# Nanobody edits at the surface of an Entamoeba FERM domain-containing protein

The nanobody covers a surface where an exposed β-strand runs beside a helix in a FERM domain-containing protein from *Entamoeba histolytica*. The strand presents backbone groups and basic side chains, while the helix contributes hydrophobic ones. All structures and binding effects described here are computational predictions, with no experimental measurement behind them.

Target: MTKVVTMRIRFPKTYPVIYKTLRVDGELTVKASIEFIAEALHMPPEDGIGLYLPSAKKWLDNGTTLATYQEDIGEEVCLIHF

Starting nanobody: QVQLQESGGGLVQAGDSLRLSCAASGRTSSINAVGWFRQAPGKEREFVAGINLRSGSTHYADFVKGRFTISRDNVKNTVYLQMNSLKPEDTAVYYCAADRLSVYVDEPRFADYWGQGTQVTVSS

Folding the sequences together gives this model.
Amino acid sequence: MTKVVTMRIRFPKTYPVIYKTLRVDGELTVKASIEFIAEALHMPPEDGIGLYLPSAKKWLDNGTTLATYQEDIGEEVCLIHF
Amino acid sequence: QVQLQESGGGLVQAGDSLRLSCAASGRTSSINAVGWFRQAPGKEREFVAGINLRSGSTHYADFVKGRFTISRDNVKNTVYLQMNSLKPEDTAVYYCAADRLSVYVDEPRFADYWGQGTQVTVSS
């Protein structure tokens, strides 16, 4: 089953994008999604970066699929360093 | 940094076929997905068909019902919309749109780049 989910992201200042709402592959893990985004934007791989949900004050787990967080990632998430 | 230009529109009779082209220029390697949209006078812009340029996966609006086919030529950086069995209700300005990150451009809000549009008019 293919799951395509909507994700609203605020990016680090070093990225060529400030904010974007995306159709993403929900079968990707959080980590794989971060890697795809960096590759697509021609950004170098980075350690210590993750997806943070400010409304719940929690980090999304790198090993968990985006679809698992589907209801949460419809709110704004931040791609930021720990 | 990406420009999109549609071509291939025109005036045709009901039942005819047309092939629209969406030529991309600039930093075209950054495009992940392309969608076709259309807008008739007095109506909102609506999704027609989309393609993911990495996987080749396609997606169609329900009203298409197999009459239209989206395809790509990655060497020419061009996406096509083959429109068969045209009806007067297909009359609209057709736009191509693209995004760097989204897997599908199936709503206008997912597109970073838009073409200027090409008119398709289908007479009865």

Residues are numbered sequentially along each chain, not by an antibody scheme. Binder positions 99–112 lie in CDR3, which makes most of the starting contacts. Edits always refer to the binder, and each variant is compared with the parent, the best design up to that point.

## S102Q + D112R

S102Q + D112R is predicted to be severely damaging. In the parent, binder S102 lies against target R23 and hydrogen-bonds to its backbone, while binder D112 forms a salt bridge with target K20. The variant has no reliable pose. Glutamine may be too long for the first site, and arginine could repel the lysine at the second.

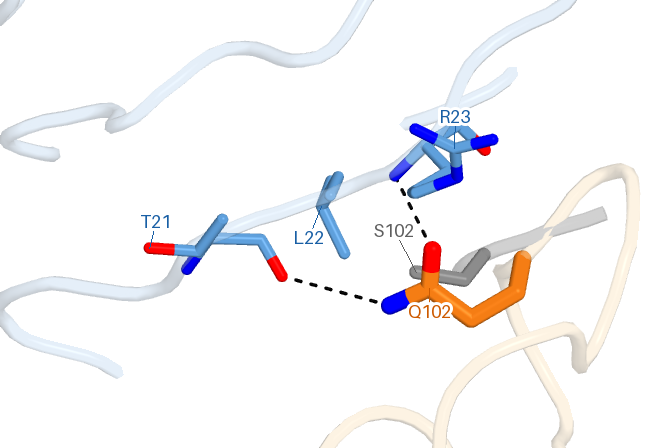
S102Q near target T21, L22 and R23, with the old side chain gray, the new one orange and target residues blue. In every panel, a dashed line is a polar contact in that particular model; a bond that most other predictions lack is treated as absent in the text.

## S102I + D106K

The prediction for S102I + D106K is also very damaging, with no dependable binding mode. Isoleucine has no hydroxyl to offer the backbone of target R23, and lysine replaces the aspartate paired with that arginine's side chain. Either could be responsible.

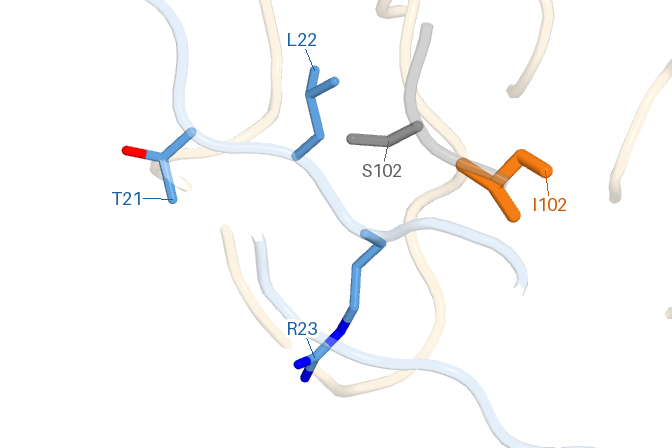
S102I, overlaid on the parent's pose, beside target T21, L22 and R23.

## V103Q + Y104L

V103Q + Y104L is predicted to be advantageous and becomes the parent. Binder V103 rests against target V4, R23 and V24. Glutamine keeps the main-chain hydrogen bond to R23 but lies along V24 and D25, adding a hydrogen bond to the D25 backbone. Binder L104 touches target V4, as the tyrosine does. The benefit could come from the new bond or the smaller residue at 104.

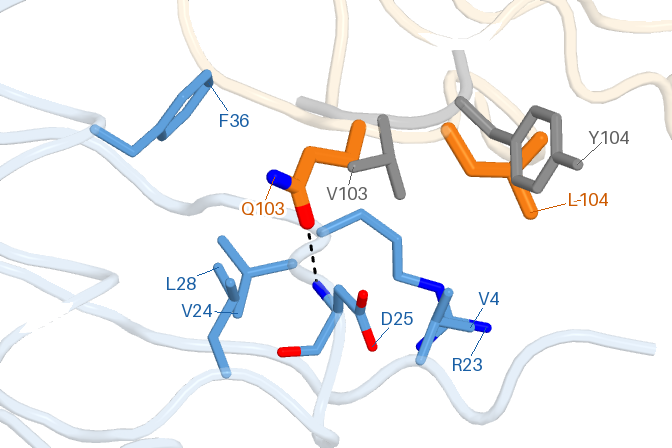
V103Q + Y104L with target V4, R23, V24 and D25.

## S30N + F110K

Combining S30N + F110K is predicted to be highly damaging, and the complex becomes uncertain. Binder S30, in CDR1, only grazes target H42, whereas binder F110 spreads across target T6, T21, L22 and R23. Exchanging that ring for a positive charge near an arginine seems the likelier cause.

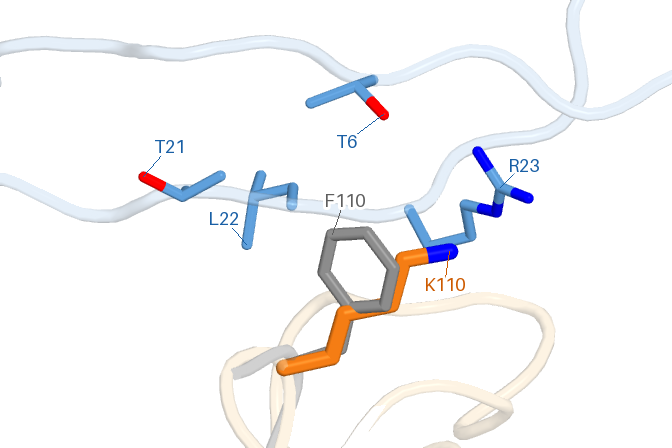
F110K, placed on the parent's pose, with target T6, T21, L22 and R23.

## S30G + S102M

For S30G + S102M, the predicted effect is severely damaging. No convincing pose remains. Methionine cannot reproduce serine's side-chain hydrogen bonding at the backbone of target R23, though glycine may also loosen CDR1 near target H42.

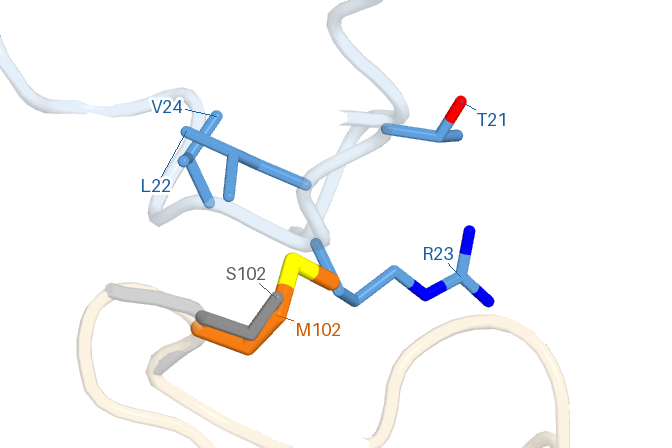
S102M, overlaid on the parent's pose, near target T21 through V24.

## L101I + D106S

L101I + D106S is predicted to be very damaging and leaves the binder's placement unresolved. Binder L101 normally nestles among target K20, L22, I37 and L41, between strand and helix. Isoleucine changes its shape, while serine at 106 removes a charge partner of target R23.

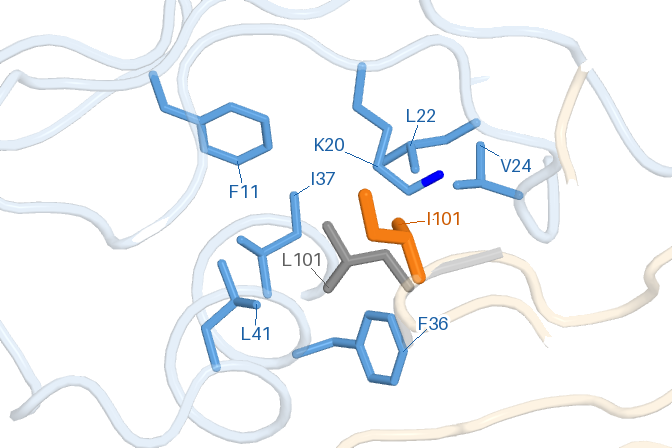
L101I, set on the parent's pose, among target K20, L22, I37 and L41.

## S29G + L101I

S29G + L101I is predicted to be tolerated, performing about as well as the parent, which is retained. Neither serine nor glycine at binder 29 makes a lasting target contact. Binder I101 keeps leucine's partners and adds target F36, while R54 in the binder's CDR2 loses its contact with that ring. Since isoleucine can fit, D106S is the likelier source of the previous loss.

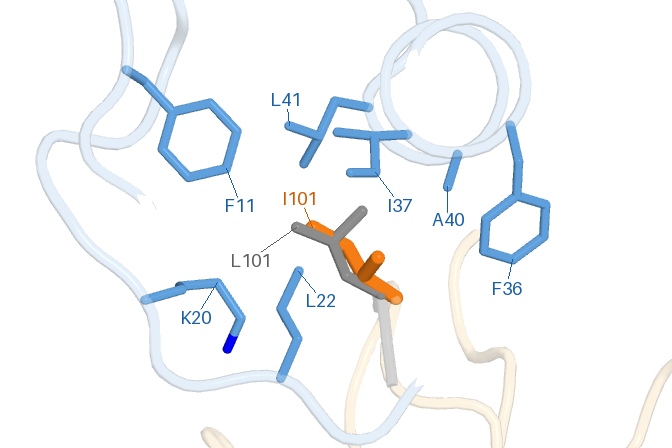
L101I with target K20, L22, F36, I37 and L41.

## D99N + D112S

Together, D99N + D112S are predicted to be severely damaging. Both binder aspartates form salt bridges with target K20, and without them no stable arrangement is found. Neutral polar groups appear unable to replace the pair, although their separate contributions are unknown.

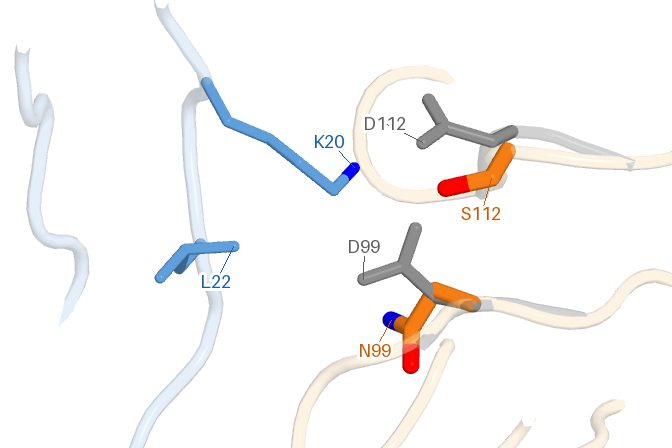
D99N + D112S, overlaid on the parent's pose, beside target K20 and L22.

## D99N + L101F

A strongly damaging effect is predicted for D99N + L101F, again without a reliable pose. Asparagine gives up one salt bridge to target K20, and phenylalanine may crowd the space that leucine fills between target L22, I37 and L41.

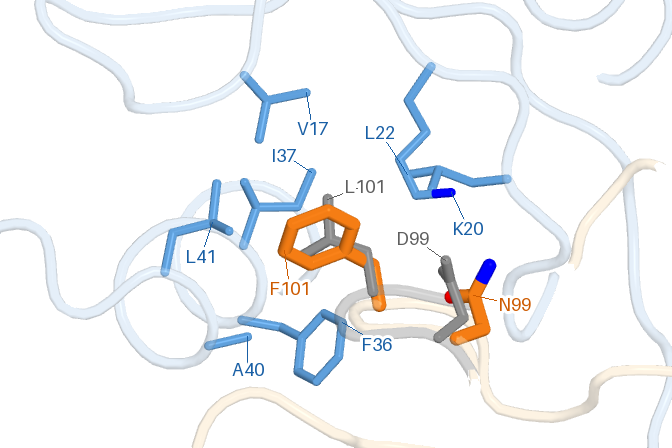
D99N + L101F, placed on the parent's pose, near target K20, L22, I37 and L41.

## S30G + S102A

S30G + S102A is predicted to be highly damaging, and the pose is again uncertain. Alanine is small, so bulk alone cannot explain the losses involving binder 102. Every replacement lacks the hydroxyl, which suggests that the bond to the target R23 backbone matters, but an accompanying edit always clouds that inference.

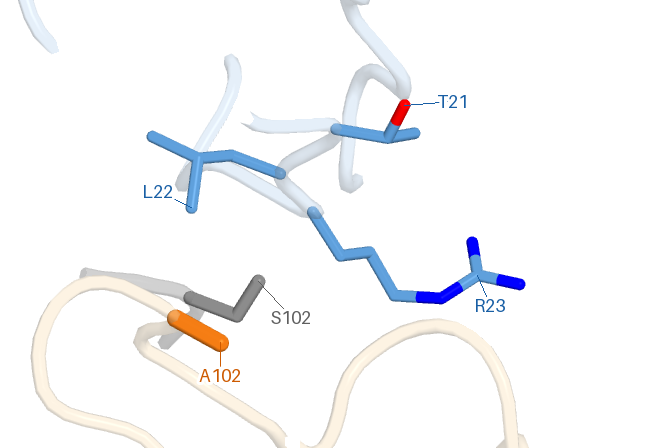
S102A beside target T21, L22 and R23.

## D106W + D112T

With D106W + D112T, the prediction is severely damaging and no binding mode is established. The edits remove salt bridges to target R23 and K20, respectively. Tryptophan can in principle stack against arginine, but there is no sign of such compensation here.

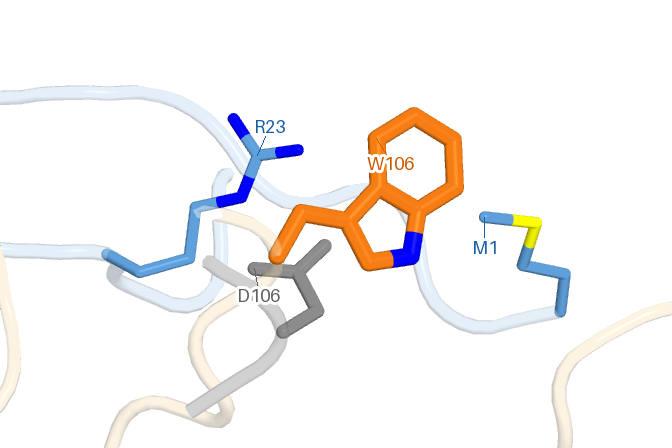
D106W, overlaid on the parent's pose, with target M1 and R23.

## L101M + Q103E

L101M + Q103E is predicted to be damaging, though less drastically. Binder M101 keeps all of leucine's partners. Binder E103 retains the main-chain bond to target R23, but loses the bond to the D25 backbone and brings a negative charge close to that aspartate. Repulsion is a plausible explanation, although methionine may contribute.

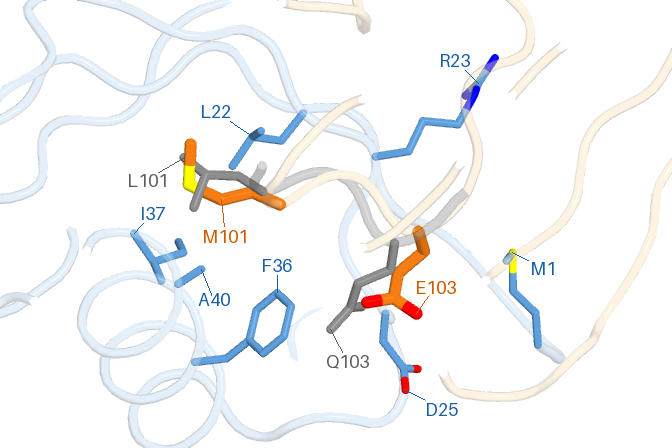
L101M + Q103E near target L22, R23, D25 and I37.

## L101V + D106N

The pair L101V + D106N is predicted to be very damaging, yielding no trustworthy pose. Valine may be too short to reach target I37 and L41 on the helix. Asparagine keeps aspartate's shape but lacks the charge that pairs with target R23.

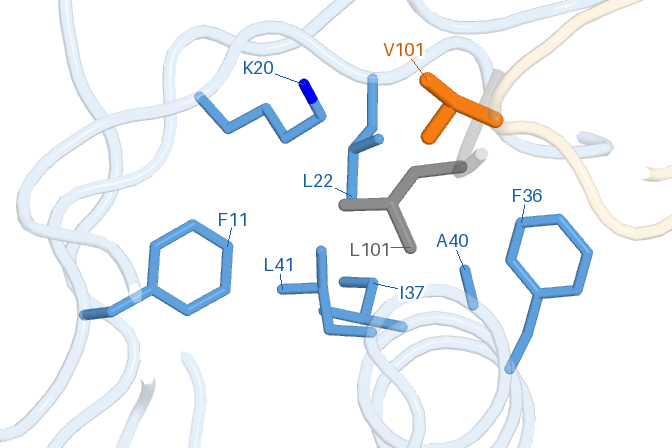
L101V among target K20, L22, I37 and L41.

## I31L + Q103V

I31L + Q103V is predicted to be advantageous and is carried forward as the parent. The restored binder valine trades the target D25 contacts for packing against V4 and R23, still touching V24 and keeping the main-chain bond. Neither residue at binder 31 touches the target consistently, yet binder R27 gains a hydrogen bond to target H42, perhaps through a shift in CDR1. The edits cannot be credited separately.

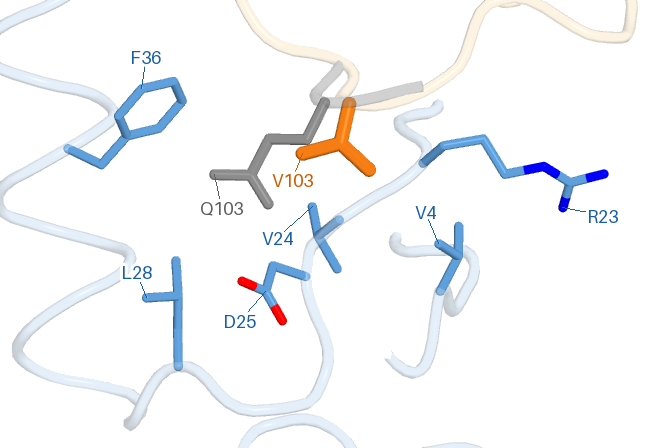
Q103V with target V4, R23, V24 and D25.

## V103Q + R109S

V103Q + R109S is predicted to be severely damaging. Binder Q103 keeps the main-chain bond to target R23 and touches V24 and D25, but gives up V4 without regaining its earlier hydrogen bond to D25. Binder R109 sits near the like charges of target R8 and R23, whereas serine merely brushes T21. Relieving that repulsion might be expected to help, and the contacts do not explain so large a loss.

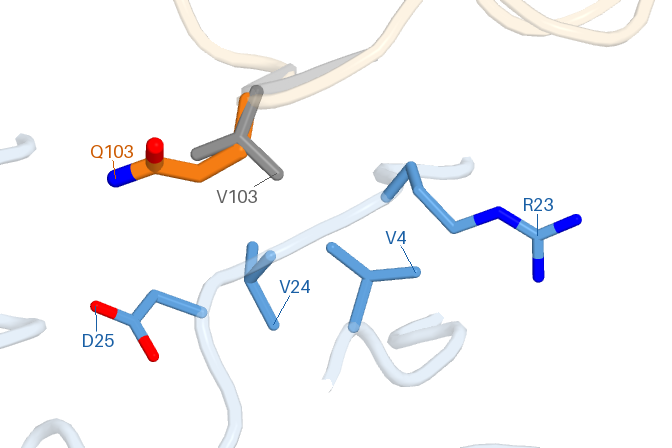
V103Q beside target V4, R23, V24 and D25.

## D99N + L101P

The predicted effect of D99N + L101P is highly damaging, with no settled pose. A salt bridge to target K20 is forfeited. Proline may also distort CDR3, and it lacks leucine's reach toward target L22 and L41.

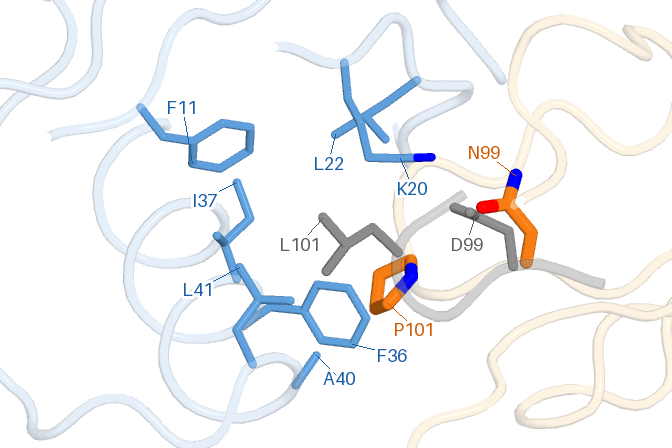
D99N + L101P, overlaid on the parent's pose, near target K20, L22 and L41.

## L101V + F110I

L101V + F110I is predicted to be very damaging, leaving the complex poorly defined. Both edits shrink hydrophobic side chains, one facing target K20, L22 and L41, the other covering T6 and T21 through R23. Nonpolar character alone seems insufficient.

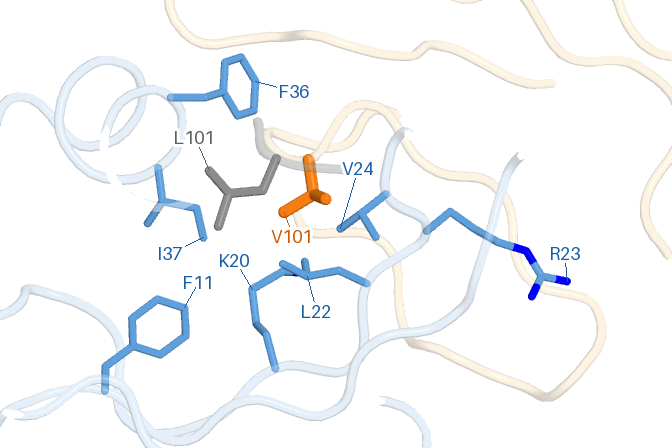
L101V, set on the parent's pose, with target K20, L22 and I37.

## V103L + F110L

For V103L + F110L, the prediction is again severely damaging, and no pose is well supported. Leucine at binder 103 could fit poorly against target V4 and V24. At 110 it lacks the flat ring that covers the target strand, a feature missing from every replacement tried there.

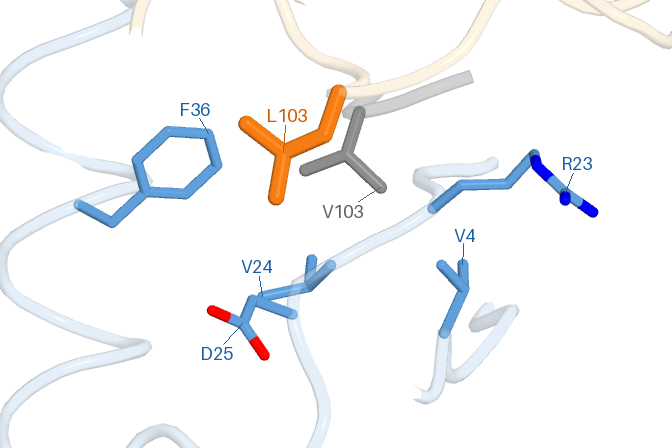
V103L near target V4, R23, V24 and D25.

## R54W + D99Q

R54W + D99Q is predicted to be strongly damaging, with no credible binding mode. Tryptophan alters the binder's CDR2 contact with target F36, and glutamine removes a salt bridge to target K20. The earlier loss of the R54 contact was tolerated, which points toward D99Q, although tryptophan's bulk could also interfere.

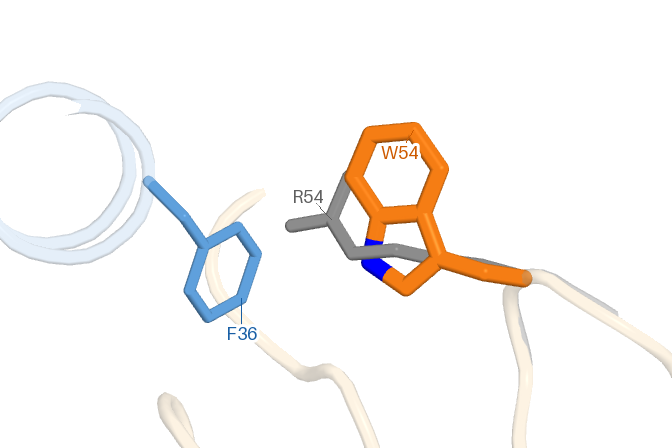
R54W, overlaid on the parent's pose, beside target F36.

## The resulting design

The best design is the one produced by I31L + Q103V. Because position 103 returns to valine, it differs from the start only by I31L + Y104L. It is predicted to be far better than the starting nanobody, with moderate confidence in its interface. Neither leucine makes a notable target contact in this model, so their effect may be indirect.

Final nanobody: QVQLQESGGGLVQAGDSLRLSCAASGRTSSLNAVGWFRQAPGKEREFVAGINLRSGSTHYADFVKGRFTISRDNVKNTVYLQMNSLKPEDTAVYYCAADRLSVLVDEPRFADYWGQGTQVTVSS

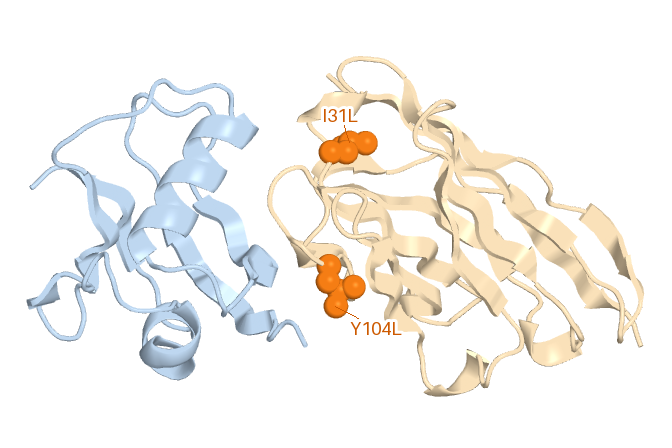
The whole final complex, with the target pale blue, the binder pale orange and side chains that differ from the start as orange spheres.

## What the target wants from a binder

The predictions favor a CDR3 that follows the target strand from K20 to V24 and meets its basic residues with acids: binder D99 and D112 for target K20, and binder D106 and E107 for target R23, although E107 is untested. The R23 backbone is best served by serine at binder 102 and a main-chain hydrogen bond from 103.

For packing, they favor leucine or isoleucine at binder 101 between strand and helix, and phenylalanine across the strand at 110. Valine suits 103 in the best design, while glutamine's value there appears to depend on context. The best design also carries leucines at 31 and 104, keeps R109 despite nearby positive charges, and reaches target H42 and F36 through binder R27 and R54.

Since all edits come in pairs, the cautions remain inferences. The predictions argue against neutralizing or reversing the acidic residues, replacing S102 or F110, putting a short or aromatic side chain at 101, and bringing a negative charge close to target D25.